# Tuning a nanobody against a Mop domain-containing protein

Target, a Mop domain-containing protein: MRLSTRNRLPGTITEVEKGDVTAKVTLQVGDNHIVALITRESAEELGLEAGQRATALVKATDVMILTDEGAG

Starting nanobody (VHH, 122 residues): QVQLQESGGGSVQAGGSLKLSCAASGRTSNIGLIGWFRQAPGQDREFVATIIWDGDTDYADSVKGRFTISRDNAKNTGYLQMNSLKPEDTAVYYCAAQLRIPGTGIFVQEYWGQGTQVTVSS

Backbone model:
């Protein structure tokens, strides 16, 4: 039996919006988007640009599940 | 850029132990994941173990209980302790690293070492 507590979401960076202090990085994963707010310095040091491949890792314990109760 | 150099490979009898090292140099402050993969002749490269920035580990079922991955952030080095080695563990072992965007779980950019041979005799 394999046990894994990690969820790996491979995708592509579609946007890097650099502000004065922060940068917003948008990662496209299938039909969904993941948005991260990071320091501008980190975005520059890593050379982040749209078109780069990236993988989001989400620990199983950090996943929040919202059911469709009342969503329609 | 990150450069990875594996060491510690060699030949050992079945039941023996080896410890592999993966020394990272360059821009090492953002290494979020260190991993070990292996490739035997005529087979695809297979996942062996990973360790991420917070110390969390993951292992292939075939090595659980026998292999232990660790990292020493002060030395920018990852390790794979391989115990109870079997002939089927014979392979070239590759170290890999991915950079992490600080403050997130997002990995970018992937680097590989050149590989180190591990041979386990019956």
């Amino acid at each position: 039996m394999r046990l894994s507590t990690r969820n790996r979401l491979p995708g592509t960076i579609t946007e890097v919006e650099k502000g004065d202090v922060t940068a917003k990085v948008t990662l496209q994963v299938g039909d969904n988007h993941i948005v991260a707010l990071i320091t501008r310095e980190s975005a520059e040091e890593l050379g982040l640009e749209a078109g780069q491949r990236a993988t989001a890792l989400v620990k199983a314990t950090d996943v929040m599940i919202l059911t469709d109760e009342g969503a329609g | 850029q990150v450069q990875l150099q594996e060491s510690g490979g060699g030949s050992v009898q079945a039941g023996g132990s080896l410890k592999l090292s993966c020394a990272a140099s360059g821009r090492t402050s953002n290494i979020g994941l260190i991993g070990w993969f292996r490739q035997a002749p005529g087979q695809d490269r297979e996942f062996v173990a990973t360790i991420i920035w917070d110390g969390d580990t993951d292992y292939a079922d075939s090595v659980k209980g026998r292999f232990t991955i660790s990292r020493d952030n002060a030395k920018n080095t990852g390790y794979l302790q391989m115990n109870s080695l079997k002939p089927e563990d014979t392979a070239v072992y590759y170290c890999a690293a991915q950079l992490r965007i600080p403050g997130t779980g997002i990995f970018v950019q992937e680097y590989w070492g050149q590989g180190t041979q591990v041979t386990v005799s019956s």

Residues are numbered sequentially along each chain, without an antibody scheme. Every structure and outcome here is a computed prediction, untested by experiment.

The target's site combines a helix bearing Ser42, Glu45 and Leu46, a hydrophobic patch around Ile38 and Leu48, an exposed strand from Ala54 to Leu57, and the basic residues Arg6 and Lys59. The nanobody's CDR3 pairs with that strand and covers the patch, CDR2 faces the basic residues, and CDR1 meets the helix. Each step is compared with the baseline, the best design so far.

## Step 1: Asp58Thr and Ile106Leu

Asp58Thr with Ile106Leu is predicted to impair binding. CDR2's Asp58 only grazes the target's Ser4, Arg6 and Arg8, while CDR3's Ile106 rests on the target's Ala56. The variant has no reliable pose. Isoleucine's β-branch may favor strand pairing, but the lost charge could also matter.

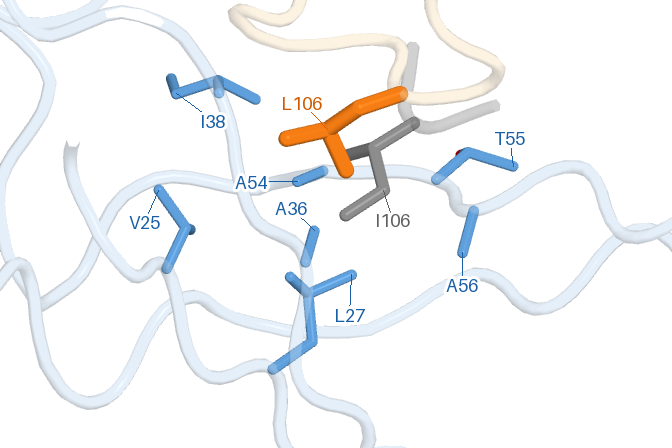
Ile106Leu near target Ile38, Ala54 and Ala56, with the old side chain gray, the new one orange and target residues blue. In every panel, a dashed line is a polar contact in that particular model; only those that persist from model to model count as bonds in the text.

## Step 2: Ile52Pro and Asp56Arg

Ile52Pro with Asp56Arg scores below the baseline. In the starting CDR2, Ile52 lies against the target's Arg6 and Asp56 forms a backbone hydrogen bond with it. The variant's placement is uncertain; proline could distort the loop, and arginine brings positive charge to a basic surface.

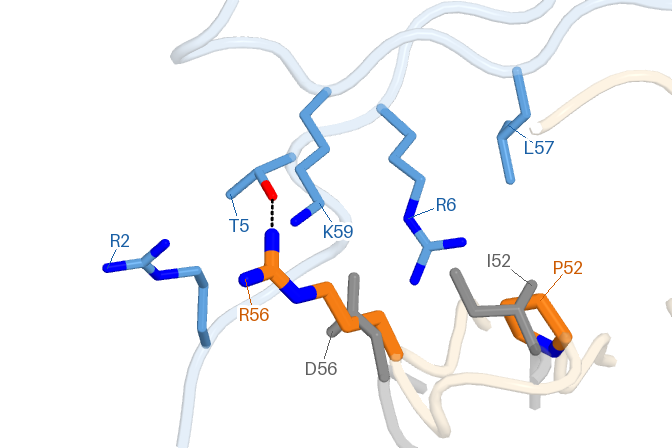
Ile52Pro and Asp56Arg beside target Thr5, Arg6 and Lys59.

## Step 3: Thr50Lys and Ile52Met

With Thr50Lys and Ile52Met, predicted binding is reduced. Both original CDR2 residues engage the target's Arg6, Thr50 through a hydrogen bond. No convincing complex emerges, perhaps because arginine repels the lysine or flexible methionine fits less snugly.

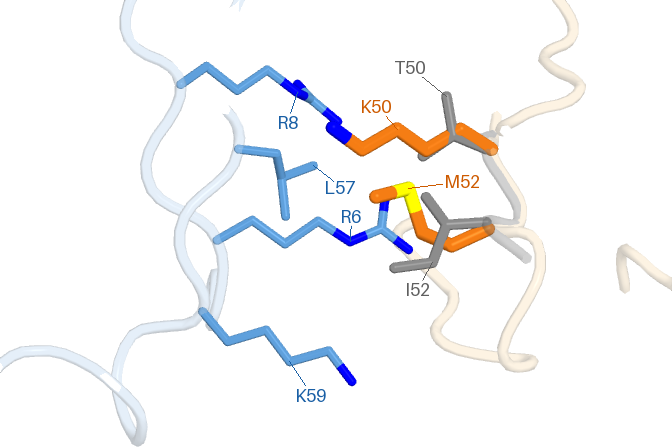
Thr50Lys and Ile52Met, overlaid on the earlier pose, near target Arg6, Arg8 and Leu57.

## Step 4: Gly105Asp and Phe107Thr

Gly105Asp with Phe107Thr is predicted to improve binding and becomes the baseline. Both CDR3 positions keep their main-chain hydrogen bonds, 105 to the target's Leu57 and 107 to its Thr55. Asp105 adds a salt bridge to the target's Arg6, though it sits near the like-charged target Asp62. Thr107 trades phenylalanine's packing on Leu57 for a hydrogen bond to the Thr55 backbone.

In CDR2, Trp53 now covers the target's Leu57, and Asp54 switches its salt bridge from the target's Lys59 to Arg6. Better charge pairing around Arg6 is a plausible explanation, although neither substitution is tested alone.

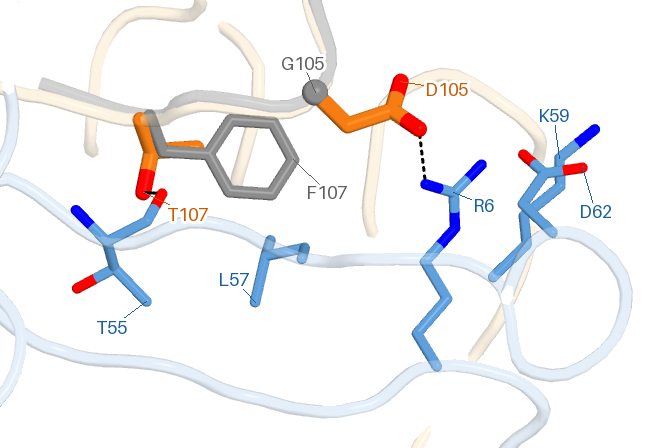
Gly105Asp and Phe107Thr with target Arg6, Thr55, Leu57 and Asp62.

## Step 5: Arg100Leu and Thr107Ile

Arg100Leu with Thr107Ile is a much poorer predicted binder. In CDR3, Arg100 merely brushes the target's Leu46, and Thr107 bonds to the backbone of the target's Thr55. Isoleucine keeps threonine's branching but lacks its hydroxyl. With no dependable pose, the contacts cannot explain the drop.

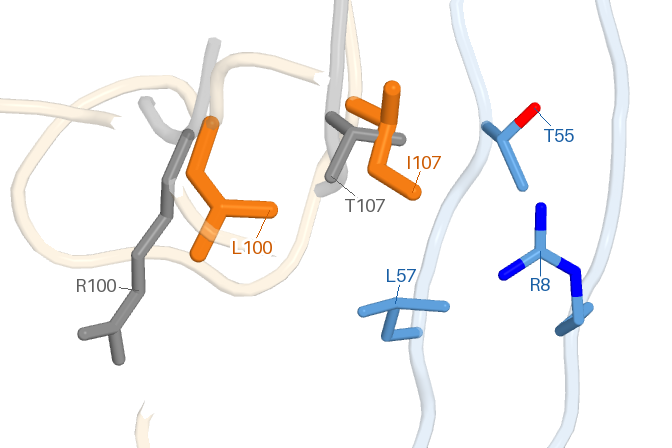
Arg100Leu and Thr107Ile, with target Arg8, Thr55 and Leu57.

## Step 6: Leu33Phe and Thr107Gly

Leu33Phe with Thr107Gly is expected to hurt badly, and the modelled complex is unreliable. CDR1's Leu33 hardly reaches the target's Leu57, and a larger ring might crowd nearby loops. Glycine at 107 could loosen the segment paired with the target's Thr55.

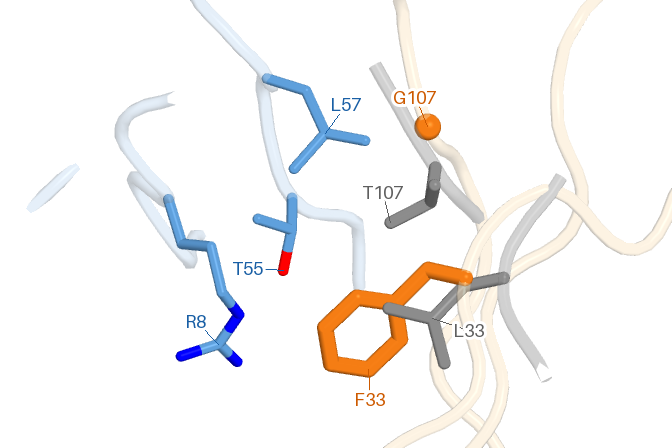
Leu33Phe and Thr107Gly near target Thr55 and Leu57.

## Step 7: Asp105Val and Val108Leu

Asp105Val with Val108Leu scores far below the baseline, without a clear binding mode. Valine cannot make Asp105's salt bridge to the target's Arg6. Further along CDR3, Val108 sits against the target's Leu48 and Ala54, where leucine may be too long.

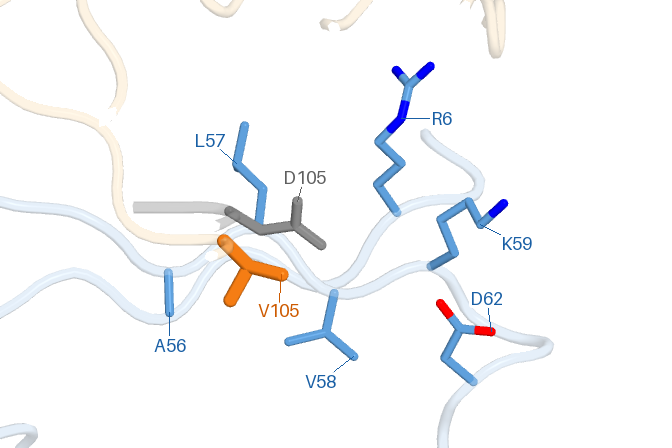
Asp105Val beside target Arg6, Leu57 and Asp62.

## Step 8: Arg27Leu and Ser29Lys

Arg27Leu with Ser29Lys is expected to help, and both are carried forward. Previously, Arg27 only skims the target's Glu45 and Ser29 has no stable contact. Now Leu27 packs against Glu45 and Lys29 forms a salt bridge with it. CDR1's positive charge seems better placed at 29, though the two contributions cannot be separated.

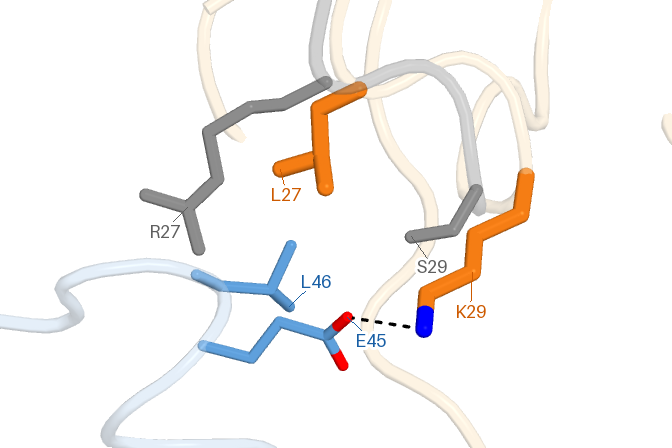
Arg27Leu and Ser29Lys beside target Glu45 and Leu46.

## Step 9: Asp58Arg and Thr104Glu

With Asp58Arg and Thr104Glu, predicted binding is sharply reduced and the pose is doubtful. In this baseline, Asp58 lies against the target's Arg2 and hydrogen-bonds to its Leu3 backbone, so arginine risks repulsion. CDR3's Thr104 borders the target's Ala36 and Ile38, probably an awkward setting for a carboxylate.

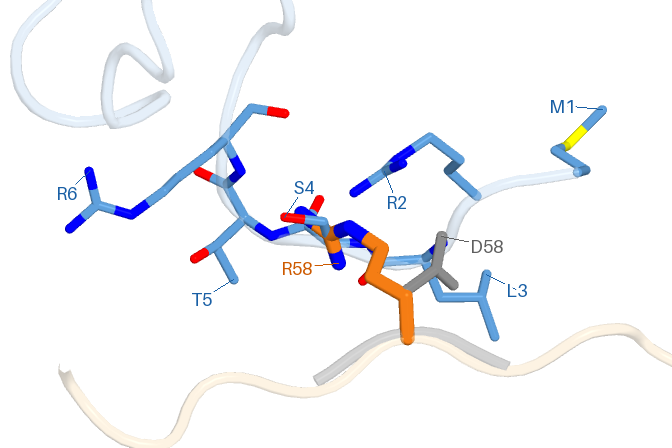
Asp58Arg, overlaid on the earlier pose, near target Arg2, Leu3 and Ser4.

## Step 10: Ile52Met and Thr104Val

Ile52Met with Thr104Val is predicted to impair binding severely, leaving no trustworthy pose. Methionine may again disturb packing on the target's Arg6. Valine swaps the hydroxyl of Thr104 for a methyl, and that residue's faint target contacts offer little explanation.

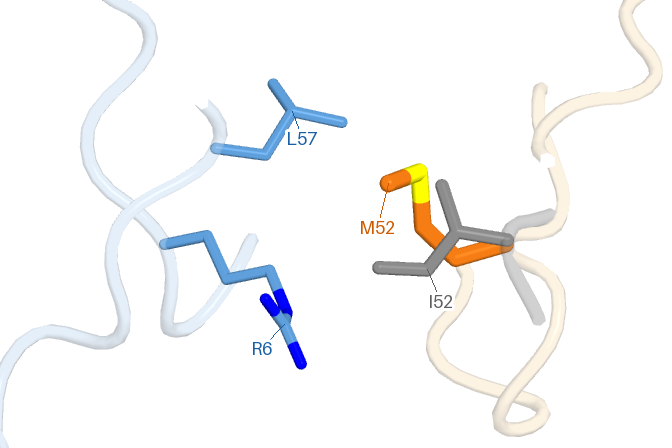
Ile52Met, overlaid on the earlier pose, beside target Arg6 and Leu57.

## Step 11: Pro102Gly and Thr104Val

Pro102Gly with Thr104Val also scores far below the baseline and cannot be placed with confidence. Pro102 leans on the target's Ser42 and probably stiffens CDR3, roles glycine would fill poorly. Since Thr104Val appears in both this step and the previous one, it may contribute too.

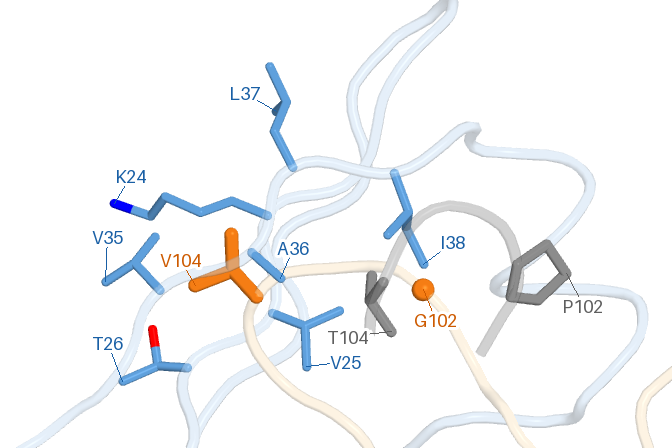
Pro102Gly and Thr104Val, overlaid on the earlier pose, near target Ala36, Leu37 and Ile38.

## Step 12: Ile101Trp and Asp105Tyr

Ile101Trp with Asp105Tyr is a far poorer predicted binder, with no settled pose. CDR3's Ile101 nestles among the target's Ile38, Leu46 and Leu48, where tryptophan is probably too bulky. Tyrosine at 105 also removes the charge that pairs with the target's Arg6.

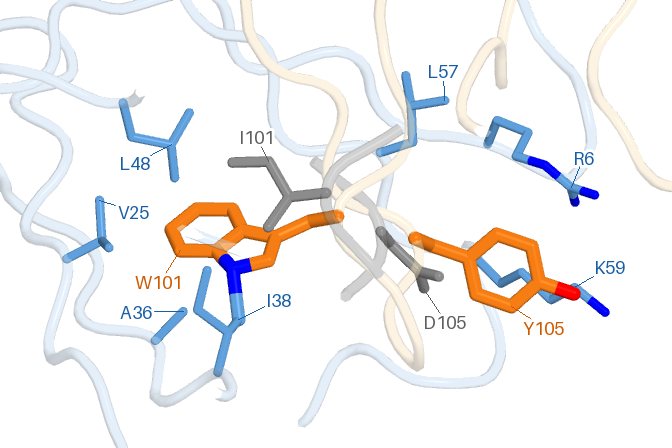
Ile101Trp and Asp105Tyr with target Arg6, Ile38, Leu48 and Leu57.

## Step 13: Ile52Phe and Asp105Asn

Ile52Phe with Asp105Asn is expected to hurt. Phe52 still packs on the target's Arg6. Asn105 keeps the main-chain bond to the target's Leu57 and relieves the like-charge approach to Asp62, but loses the Arg6 salt bridge. New bridges, from the nanobody's Asp54 to target Lys59 and from its Asp56 to target Arg6 and Lys59, do not rescue the design. This suggests the charge at 105 matters, although Phe52 may share responsibility.

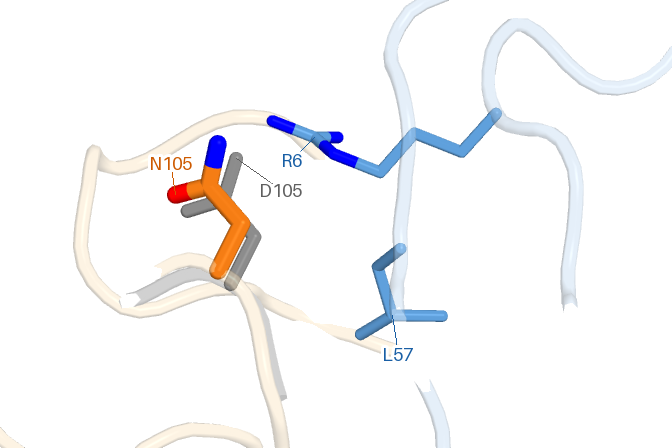
Asp105Asn beside target Arg6 and Leu57.

## Step 14: Asp54Phe and Asp56Glu

Asp54Phe with Asp56Glu is predicted to impair binding greatly, and its pose is unresolved. Phenylalanine cannot replace Asp54's salt bridge to the target's Arg6. Glutamate keeps Asp56's charge, but its extra length may misalign hydrogen bonds to the target's Ser4 and Thr5.

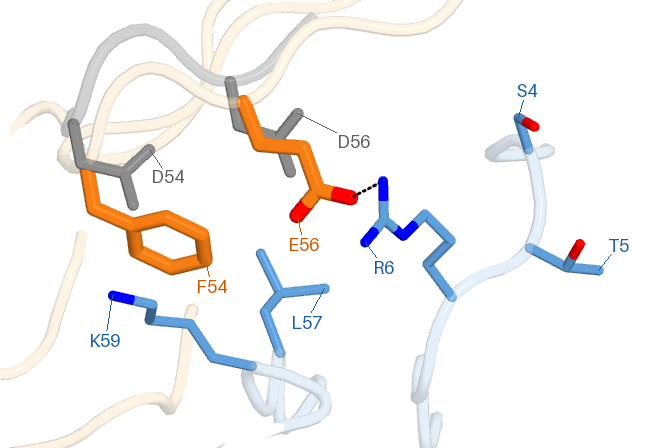
Asp54Phe and Asp56Glu near target Ser4, Thr5, Arg6 and Lys59.

## Step 15: Asp58Glu and Ile101Val

With Asp58Glu and Ile101Val, predicted binding is reduced. Glu58 shifts onto the target's Ser4, giving up the contact with Arg2 and the bond to the Leu3 backbone. Val101 still touches the target's Ile38, Leu46 and Leu48, but presumably fills the space less well. Side-chain length may matter at either position.

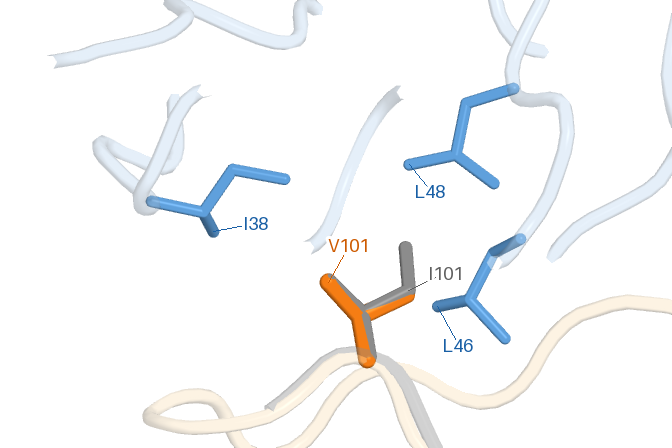
Ile101Val against target Ile38, Leu46 and Leu48.

## Step 16: Lys29Leu and Asp58Leu

Lys29Leu with Asp58Leu scores well below the baseline, with no credible pose. Leucine can supply neither Lys29's salt bridge to the target's Glu45 nor Asp58's polar group beside the target's Arg2 and Leu3. Either loss could be responsible.

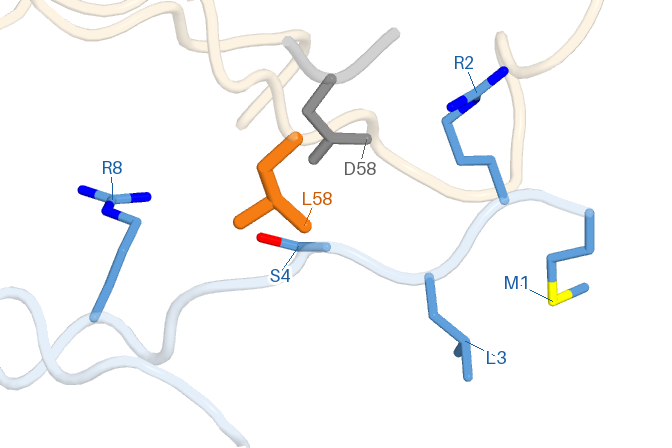
Asp58Leu near target Met1, Arg2 and Leu3.

## Step 17: Thr50Ala and Thr107Ile

Thr50Ala with Thr107Ile is a better predicted binder and becomes the baseline. By now Thr50 has no lasting target contact, and Thr107 retains only its main-chain bond to the target's Thr55. Ala50 packs on the target's Met1, as does the nanobody's Leu33. Ile107 keeps the strand pairing and adds packing on the target's Thr55 and Leu57, while neighboring Val108 loses touch with target Leu48.

The added nonpolar contact probably explains the gain. It also casts suspicion on Arg100Leu in step 5, where Ile107 was present, although the surrounding sequence differs.

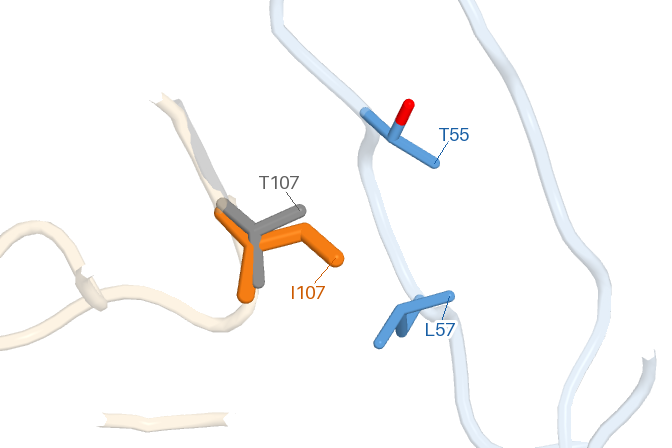
Thr107Ile against target Thr55 and Leu57.

## Step 18: Leu27Ile and Asp56Tyr

Leu27Ile with Asp56Tyr is expected to hurt considerably. Ile27 fails to maintain leucine's contact with the target's Glu45. Tyr56 still rests on the target's Thr5 but loses the hydrogen bond, and the nanobody's Ile52 comes away from target Arg6. Both CDR1 and CDR2 appear to loosen.

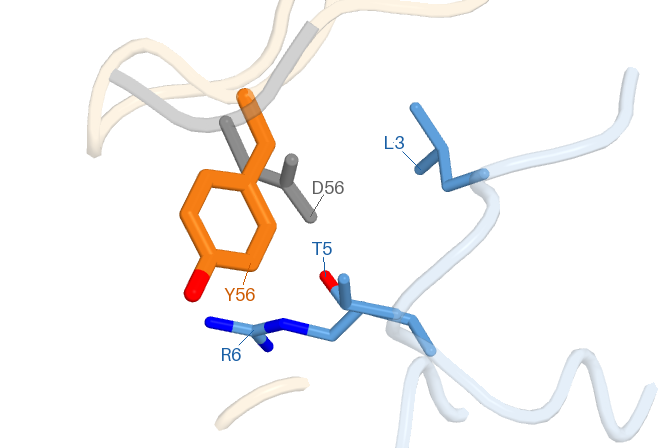
Asp56Tyr beside target Leu3, Thr5 and Arg6.

## Step 19: Trp53Ser and Pro102Thr

With Trp53Ser and Pro102Thr, predicted binding is greatly reduced and the pose is uncertain. Serine is too small to span the target's Arg6 and Leu57 as Trp53 does. Threonine may relax the CDR3 turn that meets the target's Ser42.

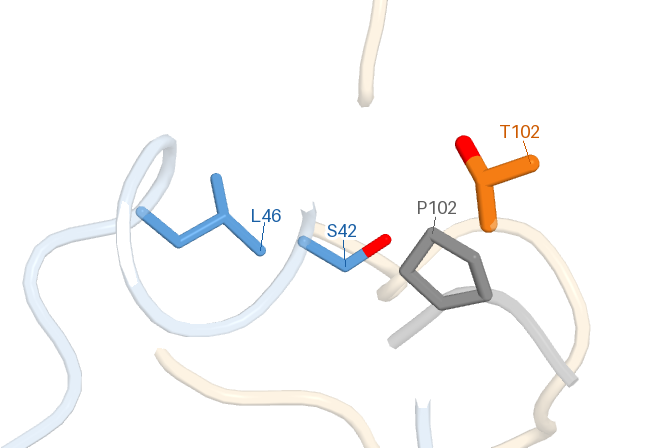
Pro102Thr near target Ser42 and Leu46.

## The final design

The best design comes from step 17: QVQLQESGGGSVQAGGSLKLSCAASGLTKNIGLIGWFRQAPGQDREFVAAIIWDGDTDYADSVKGRFTISRDNAKNTGYLQMNSLKPEDTAVYYCAAQLRIPGTDIIVQEYWGQGTQVTVSS

It carries Arg27Leu, Ser29Lys, Thr50Ala, Gly105Asp and Phe107Ile, scores far above the starting nanobody, and has a confidently modelled interface.

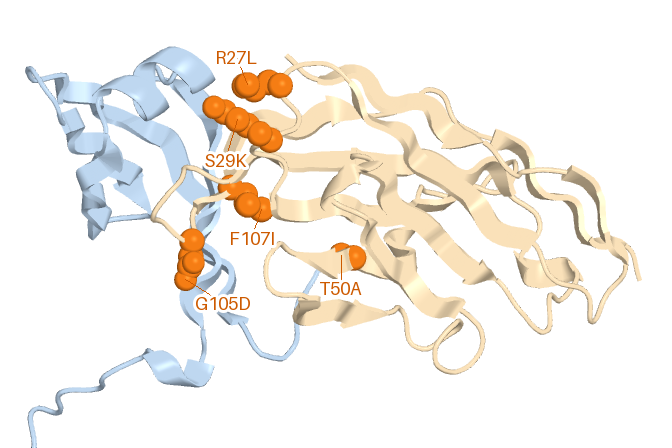
The final complex, with the target pale blue, the nanobody pale orange and side chains differing from the start as orange spheres.

## What this target wants

The predictions favor a CDR3 that pairs with the target's strand at Thr55 and Leu57, with β-branched hydrophobic residues at 106 to 108. Isoleucine at 101 suits the target's Ile38, Leu46 and Leu48, with proline beside it at 102.

Around the target's Arg6, they favor aspartates at nanobody positions 54 and 105, with packing from Ile52 and Trp53. The target's N-terminal segment suits short acidic side chains at 56 and 58 and a small nonpolar one at 50. Its Glu45 is met by the nanobody's Leu27 and Lys29.

They disfavor added positive charge in CDR2, loss of those aspartates, resizing Ile101, replacing Thr104, and glycine at 102 or 107. Because every step changes two residues, these preferences for individual positions remain inferences.